# Editing an antibody Fv against UPF0235 protein QGN29_02505

The target, UPF0235 protein QGN29_02505 from Temperatibacter marinus: MAISLLDDYISVAIKAYPASKINRVMKPIVNDAGESYIHVYTTKAAEKGKANKAIINLLSEEWGLPKNSIHVARGEASRFKMIKITSHINERFALLQNWVKENN

The starting antibody Fv: VH: EVQLVESGGGLVQPGGSLRLSCAASGFTSSNYVDHWVRQAPGKGLEWVASIIANVDLISYADSVKGRFTISADTSKNTAYLQMNSLRAEDTAVYYCARGDLGHGIFRQYMDYWGQGTLVTVSS VL: DIQMTQSPSSLSASVGDRVTITCRASQSIENFLAWYQQKPGKAPKLLIYSASKLQSGVPSRFSGSRSGTDFTLTISSLQPEDFATYYCQQDYSSPFTFGQGTKVEIK

The predicted pose of the binder on its target:
């Protein structure tokens, strides 16, 4: 649910927490509406793409994935964002599915 | 204490086969990648193959595609390299190596190495 | 395939010298670069990962840096145990290619 494999990219649903005290990436937690998000905490402010760059950097570091394959596709000004992962998507999706199922 | 131990090397004729094993012990993480890396006498390191066993993701160097098969038995903490149609240029010390995917699930650098096992392909 | 070109192929140095080894990638690999040390008759040992991060247990005299597709391993003050062959390796995409190696010898 937090990740989906499409024809030419992986779709990743995240909830962003700008201006946090720590940097952290957390595996999905189902909310009261039954929605599933990867939670990304960044110390960077919520302004003018600073949080979006920090989110890409944190996901790149958490997964060991090149930054140039990670894009904010929707929700650039929203705490609820859709991330695209491009290139090698079948292999990357299998690993991300396994990562999502592991405990925090 | 973590350890990787290779076995199965030896002398074999061209066209022959060998199966290498890499027995792992002392590792607590189930999230890892196993590699085979070889080194011909007096030469540099050459990546051969990788397996991420828990998701069955496998890759090979072009020089060994169709001749070598990497596999794993996670219940035995052991990775294997089945080498068929061996050639003189396959003569090398074969190292197994393991990467800890806890540092990043797509990182392929090699935290731990075994001692190596010698494969000699000669008439 | 991503080609990794190391220079020099060999160098001679004295204990206490500052040693610099370079590795160039044939395309952008971001920071997906590791450095290994190999002593004769021994397995390689990881020194640096992610271009500049020091592996646990590796002495602080080792450092790594990146400028574009050029990567540098530096030994700030060479010690007797540092005479070895050094390899870079990209982990950006398969095949996970190594440089050809740089042999550091006693002068």
């Amino acid at each position: 649910m937090a990740i989906s494999l499409l024809d030419d990219y992986i779709s990743v649903a995240i909830k962003a927490y700008p201006a946090s005290k720590i940097n952290r990436v957390m595996k999905p937690i189902v909310n009261d509406a039954g929605e599933s998000y990867i939670h990304v905490y960044t110390t960077k402010a919520a302004e003018k793409g600073k949080a979006n760059k920090a989110i890409i950097n944190l996901l790149s570091e958490e997964w060991g994935l090149p930054k140039n394959s990670i894009h904010v596709a929707r929700g650039e000004a929203s705490r609820f964002k859709m991330i695209k992962i491009t290139s090698h998507i079948n292999e990357r999706f299998a690993l991300l599915q396994n990562w999502v199922k592991e405990n925090n | 204490e973590v350890q990787l131990v290779e076995s199965g090397g030896g002398l074999v004729q061209p066209g022959g086969s060998l199966r290498l094993s890499c027995a792992a012990s002392g590792f607590t993480s189930s999230n890892y990648v196993d590699h085979w890396v070889r080194q011909a006498p007096g030469k540099g390191l050459e990546w051969v193959a990788s397996i991420i066993a828990n998701v069955d993701l496998i890759s090979y160097a072009d020089s060994v595609k169709g001749r070598f098969t990497i596999s794993a038995d996670t219940s035995k903490n052991t990775a294997y390299l089945q080498m068929n149609s061996l050639r003189a240029e396959d003569t090398a010390v074969y190292y197994c190596a393991r990467g800890d995917l806890g540092h990043g699930i797509f990182r392929q650098y090699m935290d731990y190495w075994g001692q190596g096992t010698l494969v000699t392909v000669s008439s | 395939d991503i080609q990794m070109t190391q220079s020099p192929s060999s160098l001679s140095a004295s204990v206490g010298d500052r040693v610099t080894i370079t590795c160039r990638a044939s395309q952008s690999i971001e920071n997906f670069l590791a450095w290994y040390q190999q002593k004769p008759g021994k397995a390689p040992k990881l020194l640096i990962y992610s271009a500049s991060k020091l592996q646990s247990g590796v002495p602080s005299r080792f450092s790594g840096s990146r400028s574009g597709t050029d990567f540098t391993l530096t030994i700030s003050s060479l010690q007797p145990e540092d005479f070895a062959t050094y390899y870079c390796q990209q982990d950006y995409s398969s095949p996970f290619t190594f440089g050809q190696g740089t042999k550091v010898e006693i002068k």

Binder residues carry HC (heavy chain) or LC (light chain), and numbered residues without a prefix are the target's. Numbering runs sequentially along each chain, not by an antibody scheme. None of these binders has been made or assayed, so every structure and outcome is a computed prediction.

The site spans Glu61 to Asn68, where a short loop joins two helical stretches, and a helical face from Glu91 to Trp99. HC Ile105 and HC Phe106, in CDR-H3, make backbone hydrogen bonds with Trp63 and nestle against Leu95 and Leu96. CDR-H2 also leans on Leu95, while the light chain covers the loop around Pro66. Each step edits the baseline, the best design so far.

## 1. What does HC Leu57→Val + LC Glu30→Asp do?

It brings a large predicted loss. In the baseline, HC Leu57 rests on Glu91 and Leu95, and LC Glu30 hydrogen-bonds to the backbone of Lys67 and Asn68. Both replacements are shorter and may fall out of reach, but the variant cannot be placed reliably on the target, and neither edit can be singled out.

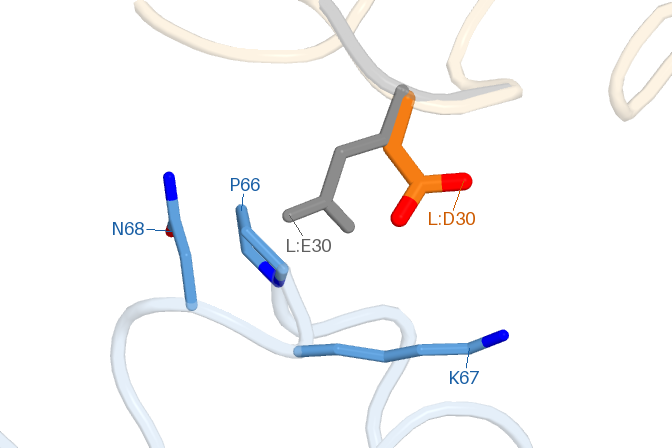
LC Glu30→Asp overlaid on the earlier pose, with the old side chain gray, the new one orange, and target Pro66, Lys67 and Asn68 blue. These views use one predicted model apiece and draw its polar contacts as dashes; a bond that most other predictions lack is treated as absent in the text.

## 2. How does HC Leu57→Thr + HC Phe106→Thr fare?

The predicted loss is large, and the pair is dropped. The ring of HC Phe106 sits in a mostly hydrophobic pocket lined by Trp63, Gly64, Leu65, Arg92, Leu95 and Leu96. Threonine probably leaves much of it empty, though no dependable model of the complex shows this.

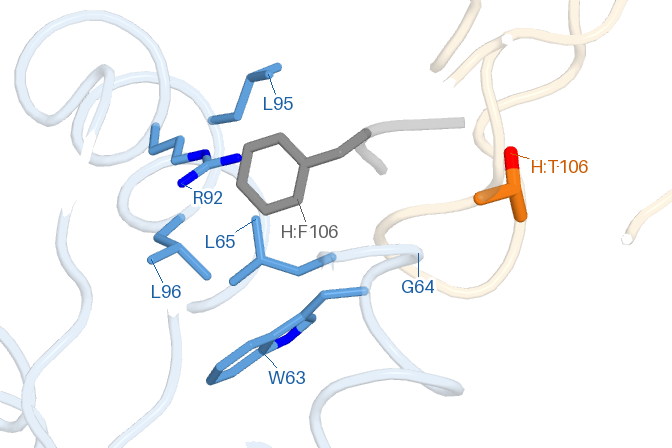
HC Phe106→Thr overlaid on the earlier pose, among target Trp63, Leu65, Arg92, Leu95 and Leu96.

## 3. What comes of HC Leu57→Lys + LC Tyr92→Leu?

Predicted binding is about level, so the baseline stays. HC Lys57 keeps Glu91 and trades Leu95 for Ala94. In CDR-L3, LC Leu92 meets His88, giving up the tyrosine's contact with Pro66 and hydrogen bond to Asn68. Other packing on Leu95 and Pro66 thins too, but HC Asn31 gains hydrogen bonds to Asn98 and Glu102, which may compensate.

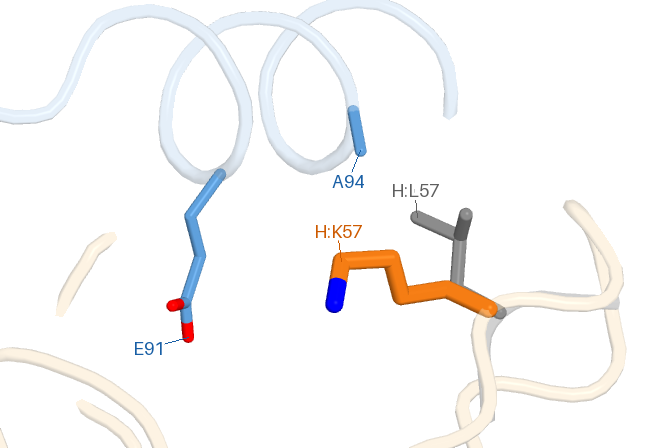
HC Leu57→Lys beside target Glu91 and Ala94, with the old binder overlaid on the new pose.

## 4. What happens with HC Phe106→Leu + LC Glu30→Asp?

A large predicted loss follows, with no trustworthy placement. Leucine is hydrophobic but lacks the flat ring that lies among Trp63 and the target's leucines. Because LC Glu30→Asp also appears in step 1, it could equally be responsible.

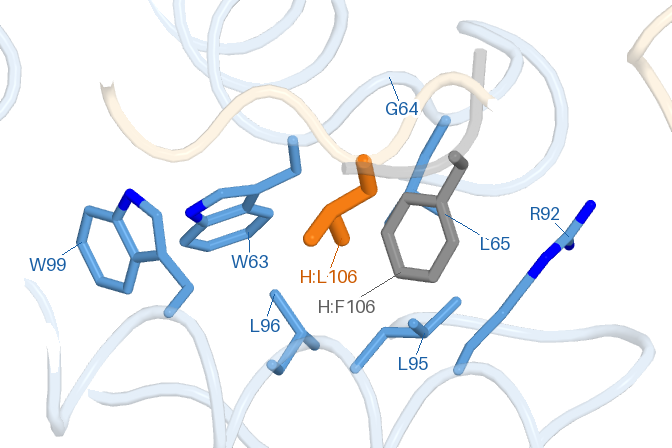
HC Phe106→Leu among target Trp63, Leu65, Arg92, Leu95, Leu96 and Trp99.

## 5. What is the effect of LC Ser94→Pro?

It gives a predicted gain and joins the baseline. Neither residue at this CDR-L3 position touches the target consistently, so contacts do not explain the result. Proline restricts the backbone and may steady the loop carrying LC Tyr92.

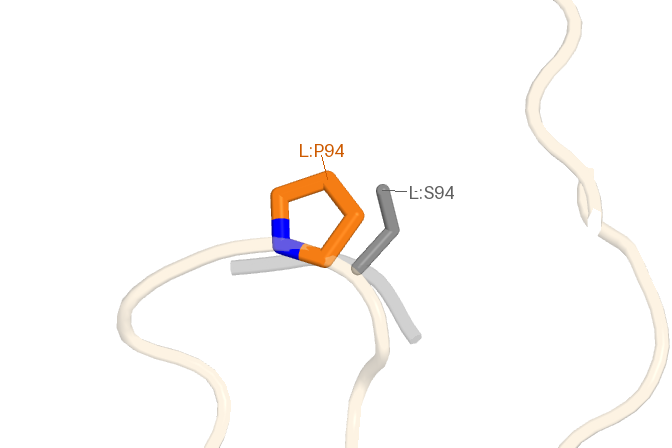
LC Ser94→Pro, with no target residue close enough to draw.

## 6. Where does HC Leu57→Ile + HC Asp100→Ile lead?

It leads to a predicted loss and is set aside. HC Ile57 lies against Glu91 and Leu95 just as leucine does, and HC position 100, in CDR-H3, has no lasting target contact in either form. The contacts leave the loss unexplained.

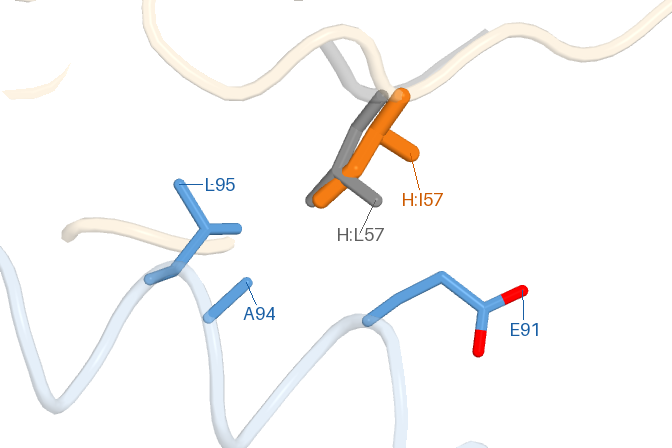
HC Leu57→Ile beside target Glu91, Ala94 and Leu95.

## 7. What does LC Phe32→Tyr + LC Ser93→Arg do?

The result is a large predicted loss. LC Phe32, in CDR-L1, covers Gly64, Leu65 and Pro66. Tyrosine hydrogen-bonds to Arg92 and the Gly64 backbone but packs only against Pro66, while LC position 93 just grazes His88 either way. LC Glu30 and LC Tyr92 both lose their hydrogen bonds to Asn68, suggesting that the new bonds come at the price of a shifted light chain.

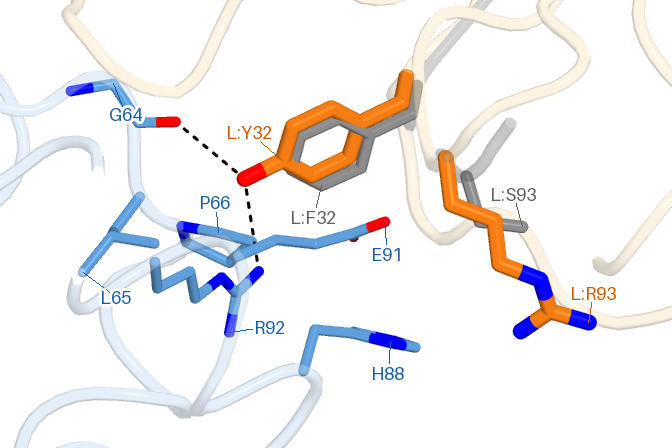
LC Phe32→Tyr + LC Ser93→Arg near target Gly64, Pro66, His88 and Arg92, with the old binder overlaid on the new pose.

## 8. How does HC Ile105→Phe + LC Tyr92→Phe turn out?

It ends in a large predicted loss, and the binding arrangement becomes uncertain. HC Ile105 fits among Trp63, Leu95, Leu96 and Trp99, where a ring may be too bulky. LC Phe92 also lacks the hydroxyl that tyrosine can offer Asn68. Either change could matter.

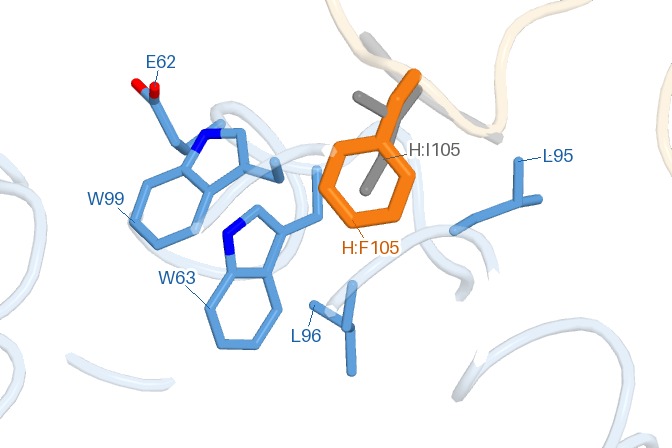
HC Ile105→Phe among target Glu62, Trp63, Leu95, Leu96 and Trp99.

## 9. What follows from HC Phe106→Ser + HC Arg107→Leu + LC Phe32→Ile?

Together they cause a large predicted loss. The edits take one ring from the pocket and another from the target's loop, and replace the arginine resting on Gly64. Lost packing is a plausible cause, but the modelled complex is too uncertain to read.

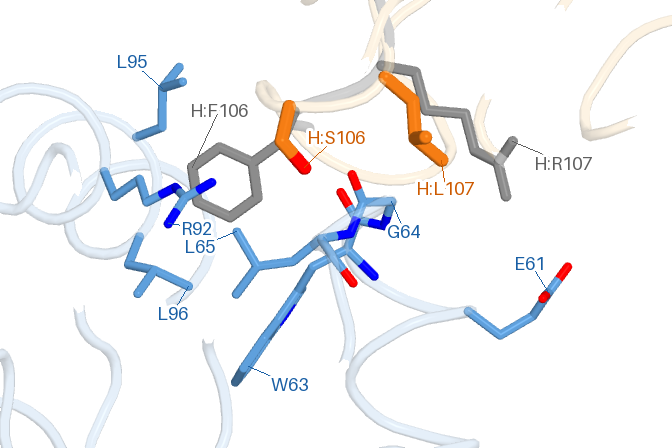
HC Phe106→Ser + HC Arg107→Leu overlaid on the earlier pose, near target Glu61, Trp63, Gly64, Arg92 and Leu95.

## 10. What about HC Asn54→Lys + HC Gly99→Arg + HC Asp111→Glu?

This is a predicted gain, and all three edits carry forward. In CDR-H2, HC Lys54 settles against Asn98, which the shorter asparagine only brushes. The other two positions make no regular target contact before or after, yet HC Gly104 gains a backbone hydrogen bond with Glu62. They may reshape CDR-H3, although the credit cannot be divided.

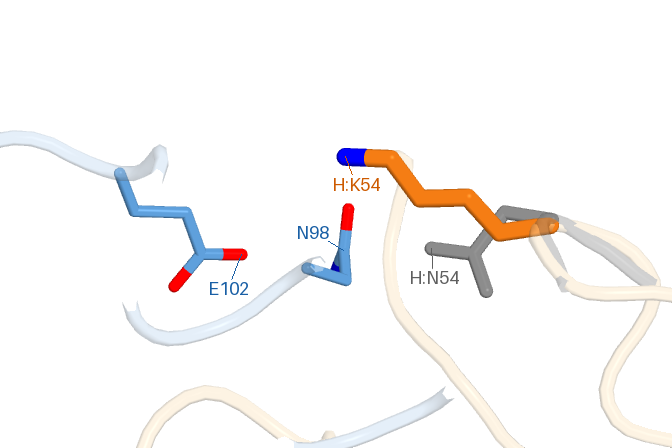
HC Asn54→Lys beside target Asn98 and Glu102.

## 11. How does HC Leu57→Tyr + LC Tyr92→Arg fare?

The pair shows a predicted loss and is not kept. LC Arg92 preserves both the Pro66 contact and the Asn68 hydrogen bond. HC Tyr57 adds a hydrogen bond to Glu91 but leaves Leu95. Step 3 gives up that same contact without a net cost, so the ring's bulk or the arginine's charge may matter more.

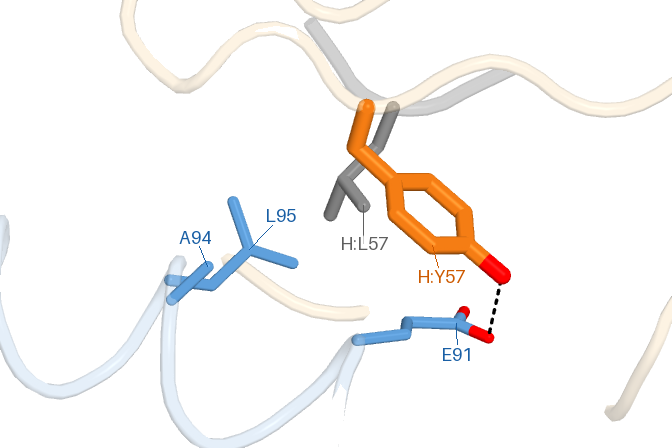
HC Leu57→Tyr beside target Glu91, Ala94 and Leu95.

## 12. What does HC Leu57→Ile + HC Asp100→Ile do on the present baseline?

Here the pair from step 6 yields a predicted gain and is adopted. Contacts again offer no explanation: HC Ile57 keeps Glu91 and Leu95, and HC Ile100 has no steady partner on the target. The background now includes the edits of step 10, among them the adjacent HC Arg99, which may change what CDR-H3 accommodates.

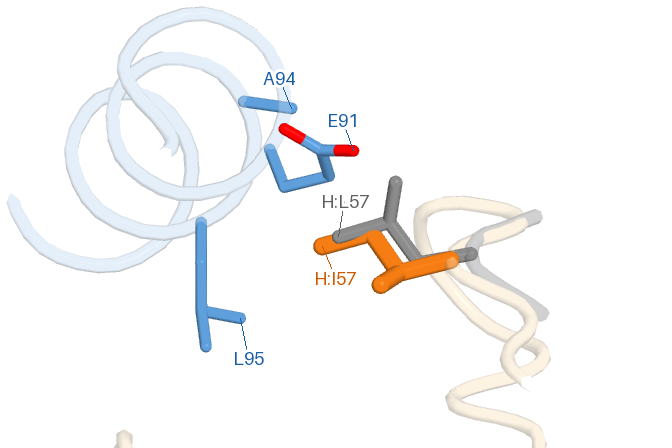
HC Leu57→Ile with target Glu91, Ala94 and Leu95.

## 13. What comes of HC Lys54→Arg + LC Phe32→Lys?

A predicted loss leaves the baseline as it is. HC Arg54 adds a hydrogen bond to Asn98 and a salt bridge with Glu102. However, LC Lys32 keeps Gly64 while losing Leu65 and Pro66, and the hydrogen bonds from LC Glu30 to Asn68 and HC Asn31 to Glu102 disappear. Uncovering the loop appears to outweigh the new polar contacts.

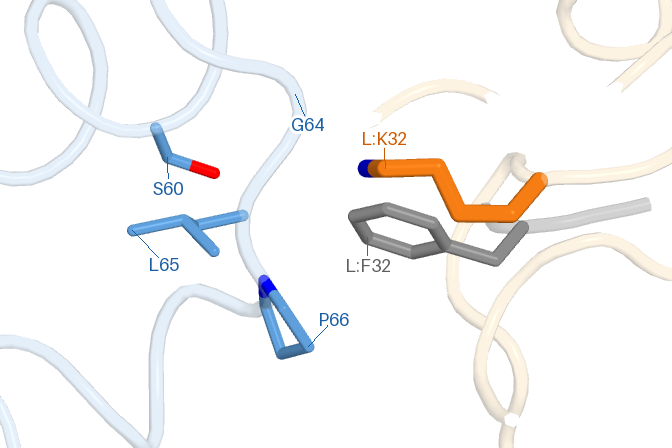
LC Phe32→Lys near target Ser60, Gly64, Leu65 and Pro66.

## 14. What happens with HC Lys54→Trp + HC Arg107→Gln + LC Phe32→His?

The design suffers a large predicted loss. HC Trp54 only skims Asn98, and HC Val55 slips off Leu95, while HC Gln107 still rests on Gly64. LC His32 hydrogen-bonds to the Gly64 backbone and keeps Pro66 but loses Leu65. The resemblance to step 7 suggests that this loop prefers a nonpolar ring.

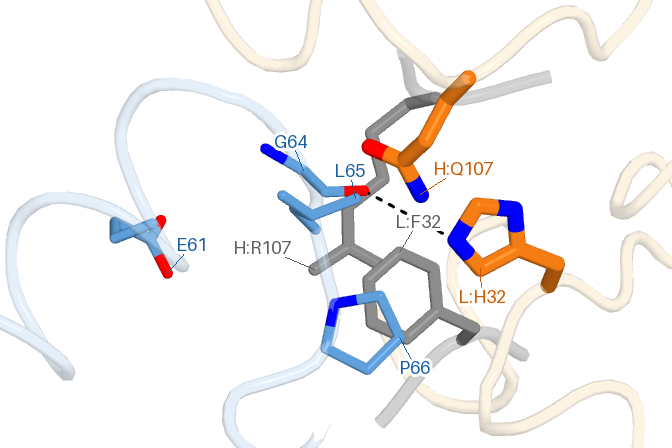
LC Phe32→His + HC Arg107→Gln near target Glu61, Gly64, Leu65 and Pro66.

## 15. What is the effect of HC Ile57→Thr?

The prediction is essentially unchanged, and isoleucine stays. Threonine keeps Glu91 and lets go of Leu95, while LC Pro94 picks up His88. Reaching Leu95 from here seems dispensable, which points to HC Phe106→Thr as the likelier problem in step 2, albeit on a different baseline.

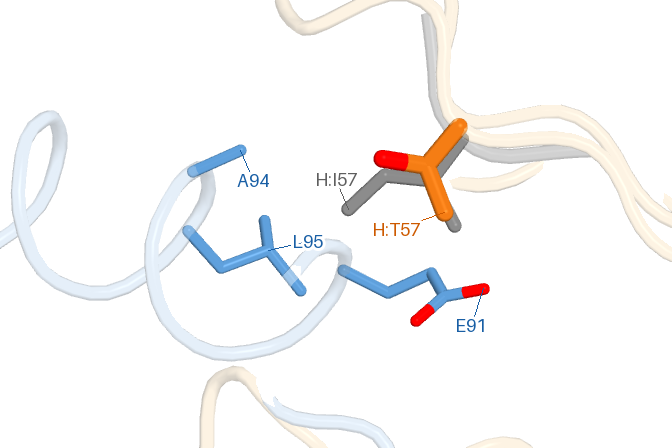
HC Ile57→Thr beside target Glu91, Ala94 and Leu95.

## 16. Where does HC Ile52→Phe + HC Gly104→Val lead?

The outcome is a predicted loss, so neither edit stays. HC Phe52 keeps Leu95 and also reaches Asn98. HC Val104, however, loses glycine's backbone hydrogen bond with Glu62, and neighbouring HC His103 stops packing there. A branched side chain may keep CDR-H3 from lying close, though the larger ring could also be why HC Val55 leaves Leu95.

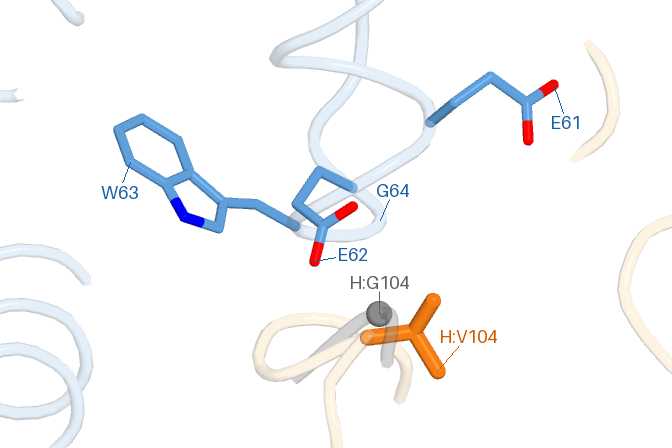
HC Gly104→Val near target Glu61, Glu62, Trp63 and Gly64.

## 17. How does HC Asn31→Thr + HC Phe106→His turn out?

It produces a predicted gain, and both edits are kept. In CDR-H1, HC Thr31 retains the hydrogen bond to Glu102 and adds one to Asn98, which HC Val55 no longer touches. HC His106 preserves the backbone pairing with Trp63 and most of the pocket packing, and adds hydrogen bonds to the backbones of Trp63 and Arg92. Unlike threonine, leucine or serine, histidine offers both a flat ring and polar atoms. That may suit the pocket, although neither edit is tried alone.

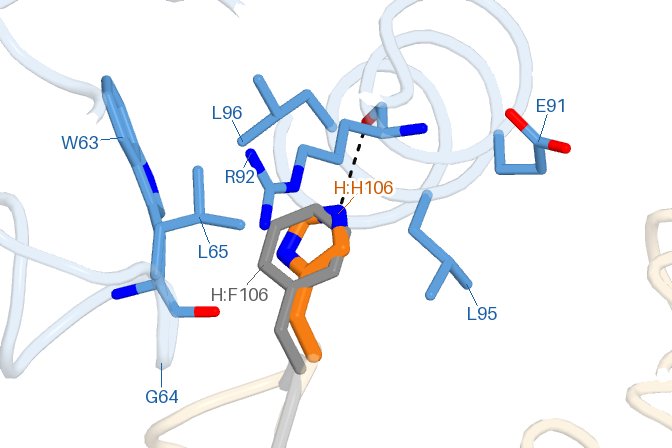
HC Phe106→His among target Trp63, Gly64, Leu65, Arg92, Leu95 and Leu96.

## Which design comes out best?

The best is the design from step 17: VH: EVQLVESGGGLVQPGGSLRLSCAASGFTSSTYVDHWVRQAPGKGLEWVASIIAKVDIISYADSVKGRFTISADTSKNTAYLQMNSLRAEDTAVYYCARRILGHGIHRQYMEYWGQGTLVTVSS VL: DIQMTQSPSSLSASVGDRVTITCRASQSIENFLAWYQQKPGKAPKLLIYSASKLQSGVPSRFSGSRSGTDFTLTISSLQPEDFATYYCQQDYSPPFTFGQGTKVEIK

It shows a large predicted gain over the start, with a confidently modelled interface. It carries HC Asn31→Thr + HC Asn54→Lys + HC Leu57→Ile + HC Gly99→Arg + HC Asp100→Ile + HC Phe106→His + HC Asp111→Glu + LC Ser94→Pro.

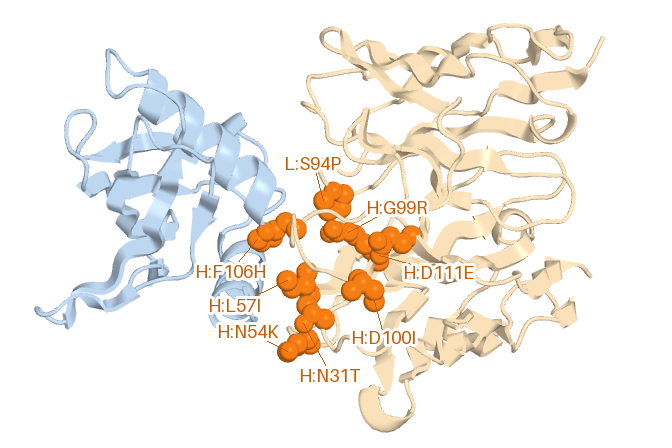
The whole final complex, with the target pale blue, the binder pale orange, and side chains that differ from the start as orange spheres.

## What does this target want from a binder?

The predictions favor a CDR-H3 whose backbone pairs with Glu62 and Trp63, using a compact HC Gly104, an aliphatic HC Ile105 and a flat ring at HC position 106, histidine in the best design. Over the target's loop they favor nonpolar LC Phe32, with LC Glu30 reaching the backbone of Lys67 and Asn68 and LC Tyr92 alongside.

At the edges, the favored contacts are polar: HC Thr31 and HC Lys54 meet Asn98 and Glu102, and LC Lys53 forms a salt bridge with Glu61. HC position 57 tolerates some variety, and residues with little direct contact, such as LC Pro94, can help.

Although mostly drawn from combined edits, the predictions argue against removing the ring at HC position 106, enlarging HC Gly104 or HC Ile105, shortening LC Glu30, or trading the packing of LC Phe32 for extra hydrogen bonds.